# A helical minibinder against a staphylococcal YdhK family protein

The surface this binder covers on its target, a YdhK family protein from Staphylococcus, is made of loops rich in histidine and methionine, next to a strand that presents an isoleucine between two lysines. The N-terminal segment of the target sequence, which may represent just one domain, also meets the binder.

Target sequence: MKHNDESKVPEDMTSTNEGEFKVGDKVTITAGHMPGMKGAEATVKGAYKTYAYVVSYKPTNGNEKVSNHKWVVNEEIKDAPKDGFSKGDTVKLEANHMSGMKGATANIDNVKKTTVYVVDYKSKDNGKIIKNHKWMTGNELKAR

Starting binder: SEEAERLAKLFERLAARLLDGGVVSEEEYSEYMQEMFHPYQDGQVKGQKKAVRELEEMVRRMRQ

Predicted starting complex, target first:
Amino acid sequence: MKHNDESKVPEDMTSTNEGEFKVGDKVTITAGHMPGMKGAEATVKGAYKTYAYVVSYKPTNGNEKVSNHKWVVNEEIKDAPKDGFSKGDTVKLEANHMSGMKGATANIDNVKKTTVYVVDYKSKDNGKIIKNHKWMTGNELKAR
Amino acid sequence: SEEAERLAKLFERLAARLLDGGVVSEEEYSEYMQEMFHPYQDGQVKGQKKAVRELEEMVRRMRQ
């Protein structure tokens, strides 16, 4: 299995300290996006000010339509304007969070101007560290 | 869903075996977990099954 750039943060992301959490903060994950995630101890590795989108798209590789995917950030969309896209816009994804996403035409289902976070966390299932997990929002984390 | 949960847990076990067996690095392990995160979160069972099959093949090759 060959995966090479999924964990990289786009180079044009704007780091911020305006959010609830700061780089280095120890947090607990309240979301259960994977087995072993909910309740996991995590460390904030990055905090970025952006527009976060919920998107729906038909993958380029014949996989099932993806509905209401959270989260794609502004810097992961082709020709993204500085002040973001609006709900209802049709865009071309440059993100490759999963097979068939990059290059797909997507609809913007919702938009939030917010801080997004990258975290390292320790799985509650097996104690293994998941590094550079993106993207978490502030309401998916709490202070430890 | 129960199916999505089972597939994600199976994937996690397979990825851990590859990591423990030295086939993948800690960074690669994290990338694979990220790959399952998205179809799991989105309810894309076909995508989850495809990801699981890929890791099953890697584990089988590791034993050879």

The binder has 64 residues in three helices. Helix 2 makes most of the contacts, running from the target's K128–H133 strand across its H33–P35 loop to its H69, H97 and M98. Helix 1 lies alongside, over target P35, D125 and K128.

All structures and outcomes here come from prediction rather than measurement. Each trial makes one mutation in the current lead, the best design up to that point, and is judged against it.

## Trial 1: E to Q at position 12

Binder E12, on helix 1, hydrogen-bonds to target S123 and lies against target D125, another acidic residue. From what the model says, changing it to Q likely enhances binding a great deal, and this variant becomes the current lead.

Q12 stays against D125 and now hydrogen-bonds to it, in place of the bond to S123. Glutamine has the reach of glutamate, but is neutral and can donate a hydrogen bond, so the gain probably comes from turning a repulsion into an attraction.

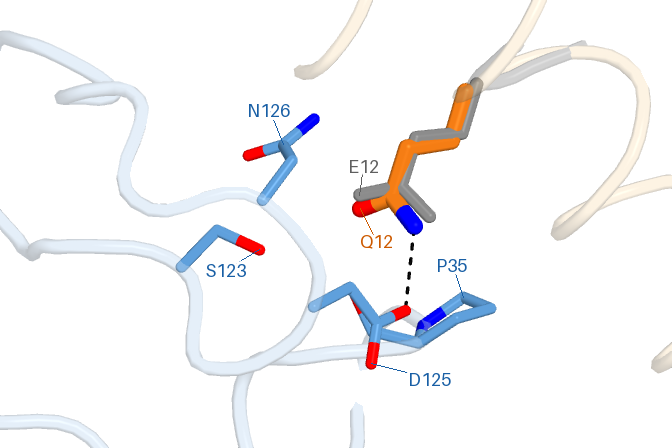
E to Q at position 12, with the old side chain gray, the new one orange, and target P35, S123, D125 and N126 blue. These views use one predicted model apiece and draw its polar contacts as dashes; some don't hold up in repeat predictions, and the text doesn't count them.

## Trial 2: A to Y at position 8

Binder A8 rests its methyl group on target P35 from helix 1. The variant with Y here is predicted to associate less readily than the current lead.

Y8 reaches both M34 and P35 of the target, but the contacts of helix 2 rearrange. Some form, while binder M36 loses target M34 and binder F37 loses target H33. The ring may be crowding a loop that helix 2 already covers.

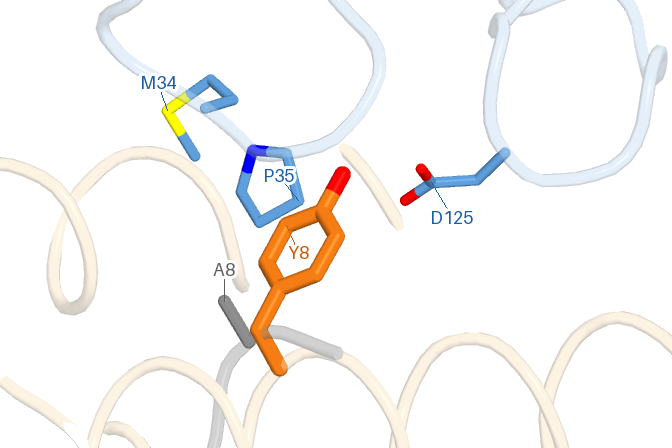
A to Y at position 8, beside target M34, P35 and D125.

## Trial 3: E to K at position 5

Binder E5, early in helix 1, only grazes target P35. When binding is computed for the K variant, the result is a loss relative to the current lead.

K5 finds no lasting partner, and binder M36 slips off target M34. The contacts explain little, though a positive charge near the start of a helix generally opposes the helix dipole, which could matter here.

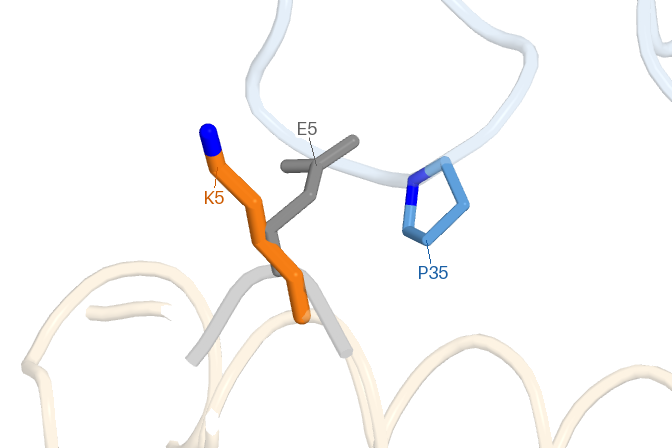
E to K at position 5, with target P35.

## Trial 4: F to P at position 37

Binder F37 sits on helix 2, against target H33, M34 and H133. Introduced into the current lead, P at this position produces a large loss in predicted binding.

The binder shifts on the target, leaving P37 just brushing target M98. Binder M36 picks up target P35, but binder K9, H38 and P39 lose target P35, H97 and M98, respectively. Proline lacks a backbone NH, and a second one so near P39 probably distorts the helix.

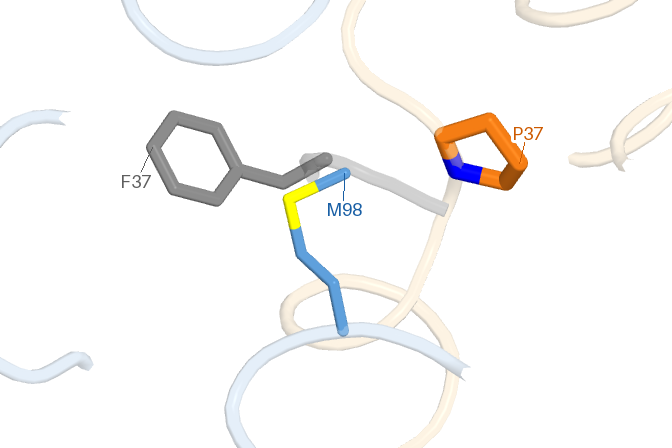
F to P at position 37, with target M98 and the old binder laid onto the new pose.

## Trial 5: A to Y at position 16

Binder A16, on helix 1, touches target K128. It would seem that Y here leaves the predicted affinity far lower.

The model cannot place this variant reliably, so there are no new contacts to read. Binder L19, D20 and Y29 also gather around K128, and there may be no room for another ring.

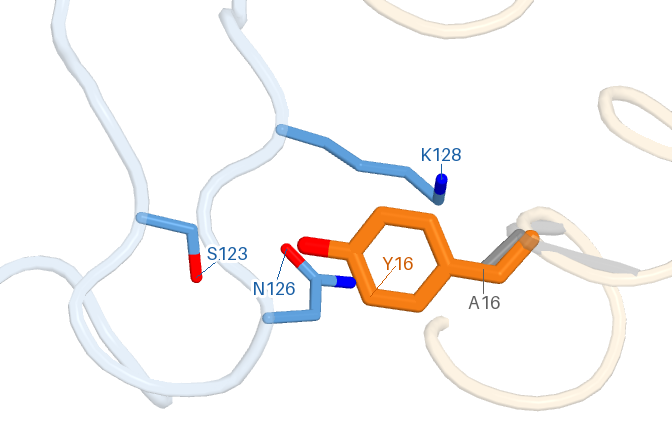
A to Y at position 16, laid onto the earlier design's pose, with target S123, N126 and K128.

## Trial 6: Y to F at position 29

Binder Y29, on helix 2, lies across target K128 and I130. According to the prediction, F makes the binder much worse at holding the target.

No trustworthy pose emerges, although only a hydroxyl has gone. Y29 hydrogen-bonds to target N126 in the starting design, which suggests a role for that group, but the bond is not seen in the current lead, so this explanation is tentative.

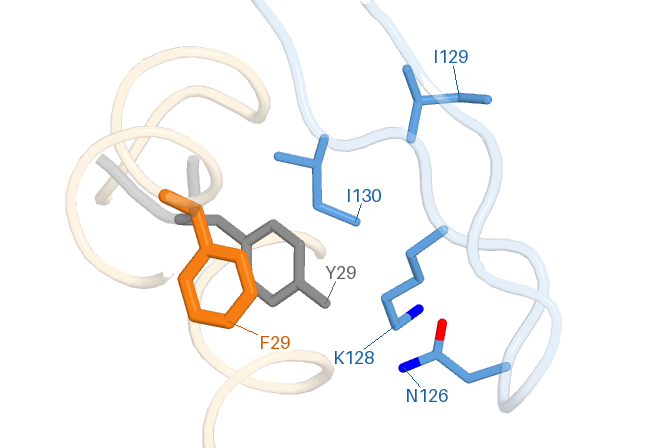
Y to F at position 29, laid onto the earlier design's pose, with target N126, K128, I129 and I130.

## Trial 7: E to D at position 31

Binder E31, on helix 2, leans against target K2. From what the model says, shortening it to D likely diminishes binding sharply.

D31 forms a salt bridge with target K8, and some contacts appear elsewhere, but binder K9, Q34 and M36 lose their packing against target P35, K134 and M34, respectively. Aspartate's shorter reach and weaker preference for helices may outweigh the new charge pair.

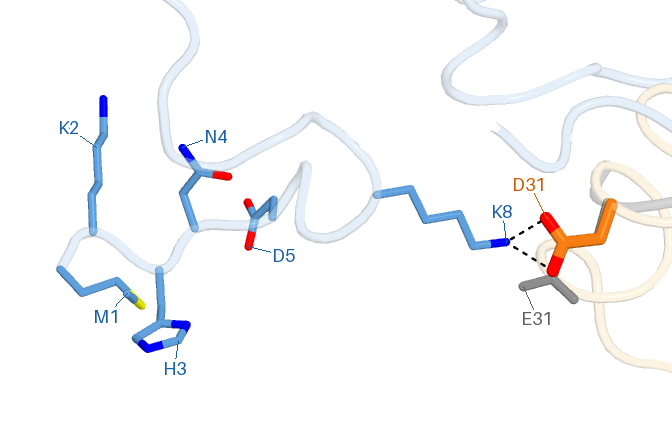
E to D at position 31, with target M1 through D5 and K8.

## Trial 8: M to Y at position 33

Binder M33, in the middle of helix 2, bridges target M34 and I130. With Y in its place, the binder is expected to associate far less readily than the current lead.

The model finds no convincing placement for the variant. A flexible methionine can mould itself between two hydrophobic neighbours, where a rigid ring with a polar tip plausibly does not fit.

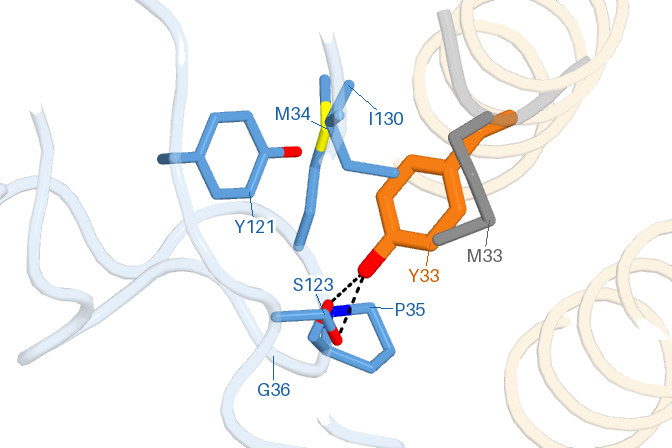
M to Y at position 33, among target M34, P35, G36, Y121, S123 and I130.

## Trial 9: Q to H at position 44

Binder Q44, in the loop after helix 2, rests against target E64 and hydrogen-bonds to its backbone. Modelling the binding of the H variant gives a large loss relative to the current lead.

H44 still touches E64 but bonds to the backbone of target K65 instead. Binder Q34 loses its hydrogen bond to target H133 and its packing against K134. The ring perhaps cannot reproduce the geometry of the glutamine amide.

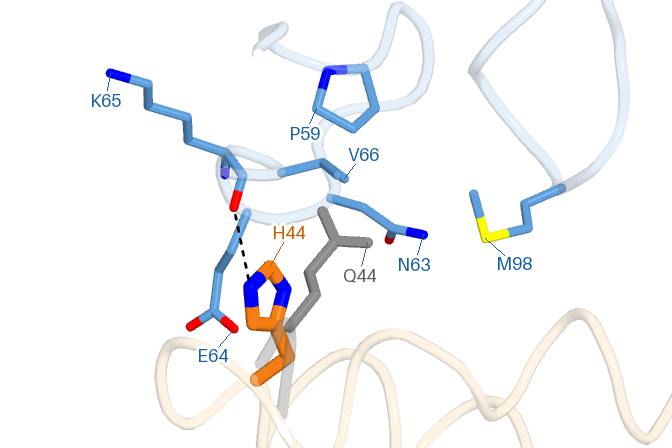
Q to H at position 44, with target P59, N63 through V66, and M98.

## Trial 10: E to V at position 27

Binder E27, near the start of helix 2, makes only glancing contact with target K131. Placed in the current lead, V produces a steep drop in computed binding.

V27 has no stable contact with the target, and neighbouring binder E26 loses its salt bridge to K131. Removing a negative charge near that lysine could contribute, as could the poor fit of a β-branched residue to a helix.

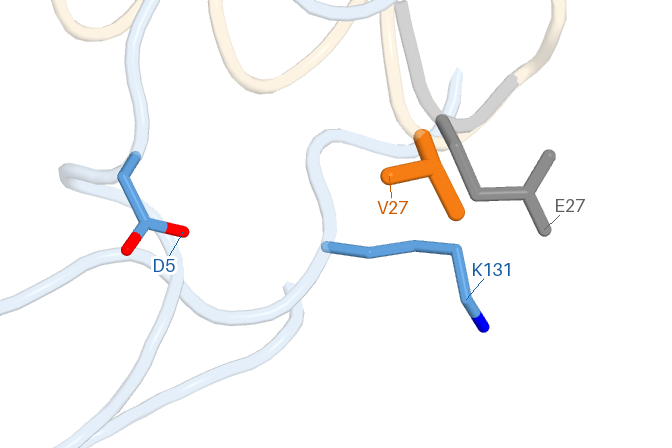
E to V at position 27, with target D5 and K131.

## Trial 11: D to E at position 20

Binder D20, on helix 1, forms a salt bridge with target K128. Lengthening it to E would seem to leave the modelled affinity much lower.

E20 keeps the bridge and also lies against the lysine, so the contacts do not explain the loss.

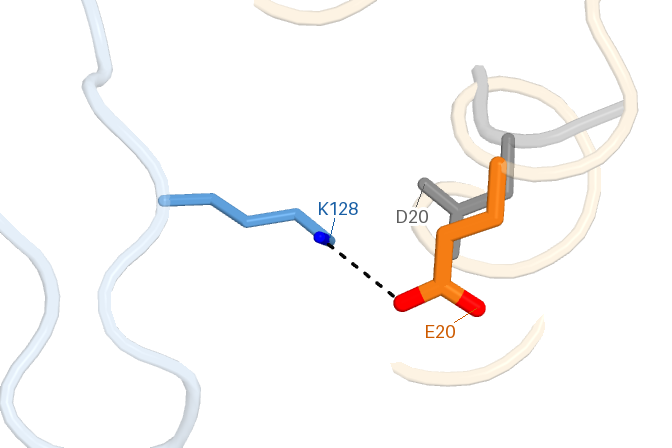
D to E at position 20, with target K128.

## Trial 12: E to K at position 31

This mutation reverses the charge of binder E31, which touches target K2. According to the prediction, it makes the binder far worse at holding the target.

K31 settles on no target residue, and may be repelled by target K2 and K8. Since aspartate also fares badly, the position appears to need glutamate's length as well as its charge.

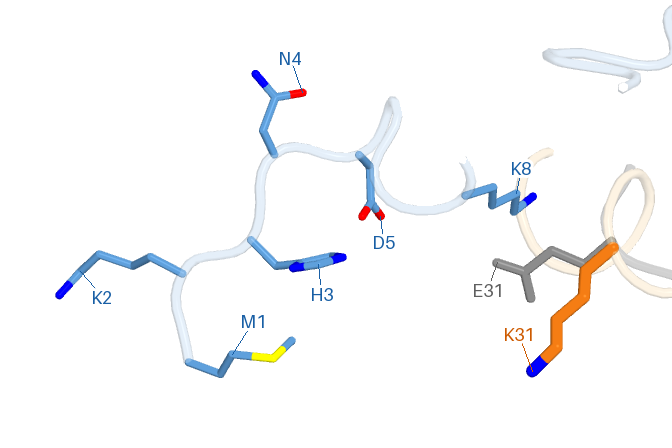
E to K at position 31, with target M1 through D5 and K8.

## Trial 13: Q to E at position 44

Here the amide of binder Q44, hydrogen-bonded to the backbone of target E64, becomes a carboxylate. Going by the model, this likely diminishes binding.

E44 merely skims target N63, E64 and V66. It cannot donate a hydrogen bond, and it puts a negative charge near E64. Both replacements at this position lose the E64 backbone bond, which suggests that it helps this lead.

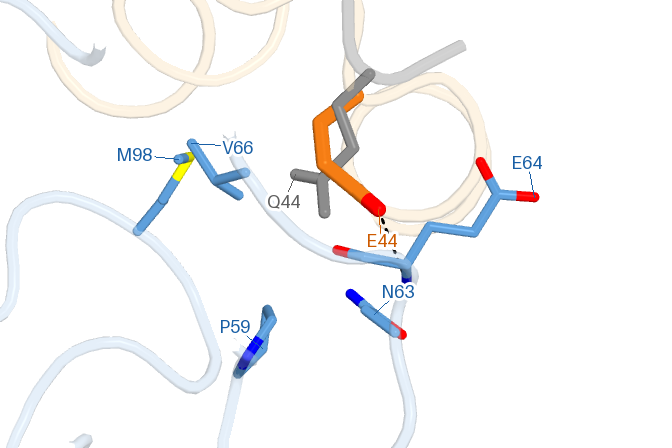
Q to E at position 44, with target P59, N63, E64, V66 and M98.

## Trial 14: Q to N at position 41

Binder Q41, late in helix 2, hydrogen-bonds to the backbone of target K70. The N variant is predicted to associate less readily than the current lead.

N41 loses that bond and only just reaches target H33. Among other losses, binder A16 parts from target K128 and binder H38 from target H97. The amide is unchanged, so the missing methylene probably leaves it short of its partner.

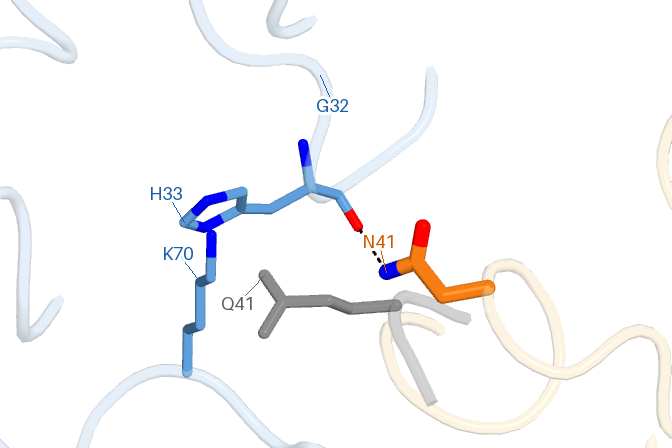
Q to N at position 41, with target G32, H33 and K70.

## Trial 15: F to S at position 37

The ring of binder F37 contacts target H33, M34 and H133. When binding is computed for the S variant, the result is a large gain, and it becomes the current lead, carrying Q12 with it.

S37 still touches H33 and M34 but not H133, and binder Q34 gives up its hydrogen bond to H133 and its packing against target K134. No new contact accounts for the gain. A small polar side chain may sit more comfortably among the histidines, which would put the trouble with proline down to its backbone rather than the missing ring.

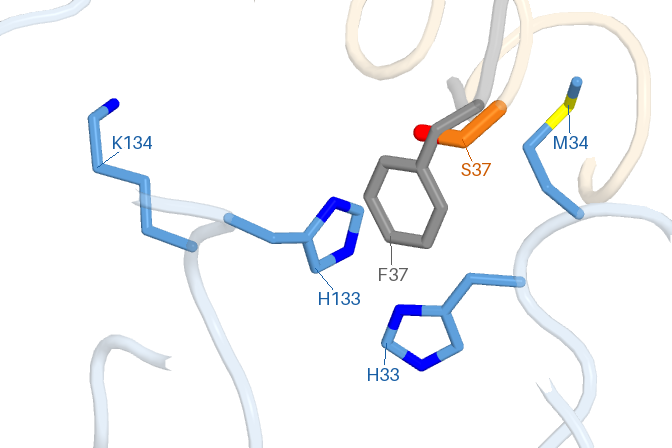
F to S at position 37, with target H33, M34, H133 and K134.

## Trial 16: K to I at position 9

Binder K9, on helix 1, lies against target P35. Introduced into the current lead, I produces essentially no net change in predicted binding, so K9 stays.

I9 keeps the P35 contact, and binder E28 picks up target M1. The proline ring presumably needs only some aliphatic surface, which either side chain supplies.

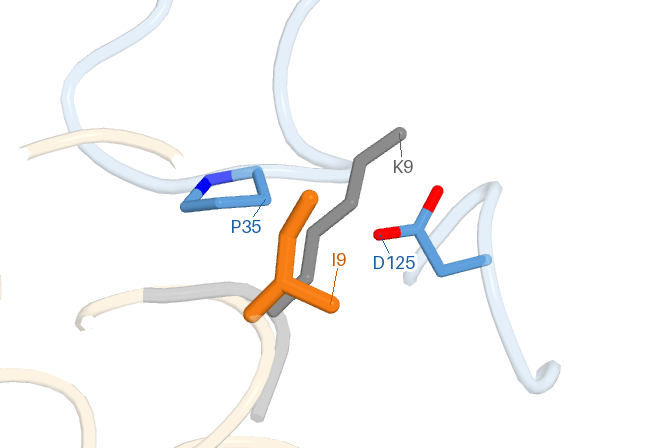
K to I at position 9, with target P35 and D125.

## Trial 17: Q to M at position 48

Binder Q48, on helix 3, has no persistent contact with the target. It would seem that M here leaves the predicted affinity far lower.

M48 does not engage the target either, yet the interface changes. Binder M33 trades target M34 for P35, binder A8 loses P35, and binder E31 loses a hydrogen bond to target S7, while binder E35 bonds to target S99. The effect is presumably indirect, perhaps through altered packing of the helices.

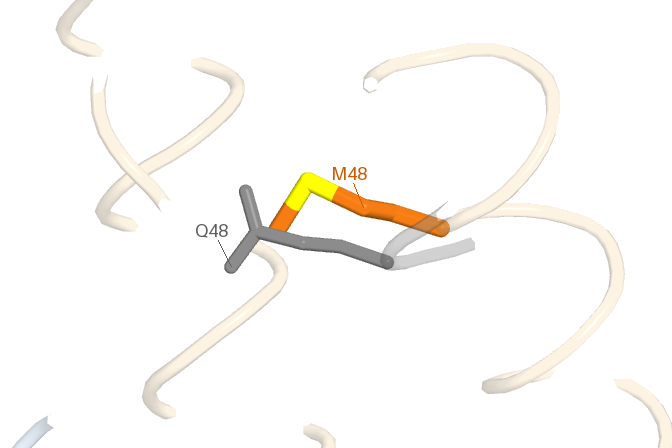
Q to M at position 48, with no target residue near enough to draw.

## The final design

The best design overall is that of trial 15, which combines E to Q at position 12 with F to S at position 37. It is predicted to bind far better than the starting design, and its interface is modelled with confidence.

Final binder: SEEAERLAKLFQRLAARLLDGGVVSEEEYSEYMQEMSHPYQDGQVKGQKKAVRELEEMVRRMRQ

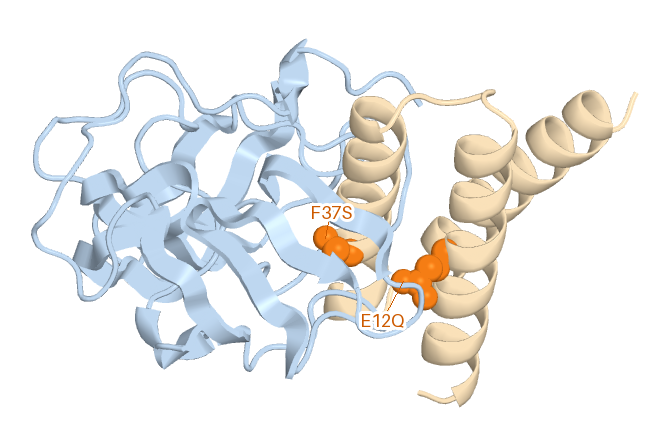
The whole final complex, with the target pale blue, the binder pale orange, and the side chains that differ from the start as orange spheres.

## What this target wants from a binder

The predictions favor an interface carried by helix 2, with a flexible hydrophobic M33 between target M34 and I130, and a small S37 against target H33 and M34. They favor tyrosine at binder position 29, covering target K128 and I130 and hydrogen-bonding to N126, and glutamate at position 31, facing the target's N-terminal segment. Glutamine is preferred at binder positions 41, 44 and 48, although the last two make no steady contact in the final complex. Binder H38 and Y40 also cover the target's loops, but are untested.

On helix 1, the predictions favor a neutral hydrogen-bond donor at position 12 opposite target D125, small residues at 8 and 16, and aspartate at 20 for target K128. Position 9 accepts either lysine or isoleucine.

They argue against a negative charge facing target D125, bulky rings at binder positions 8, 16 and 33, and proline at 37. They also discourage treating conservative or peripheral mutations as safe, since one methylene, one hydroxyl or a change away from the interface can each cost a great deal of predicted binding.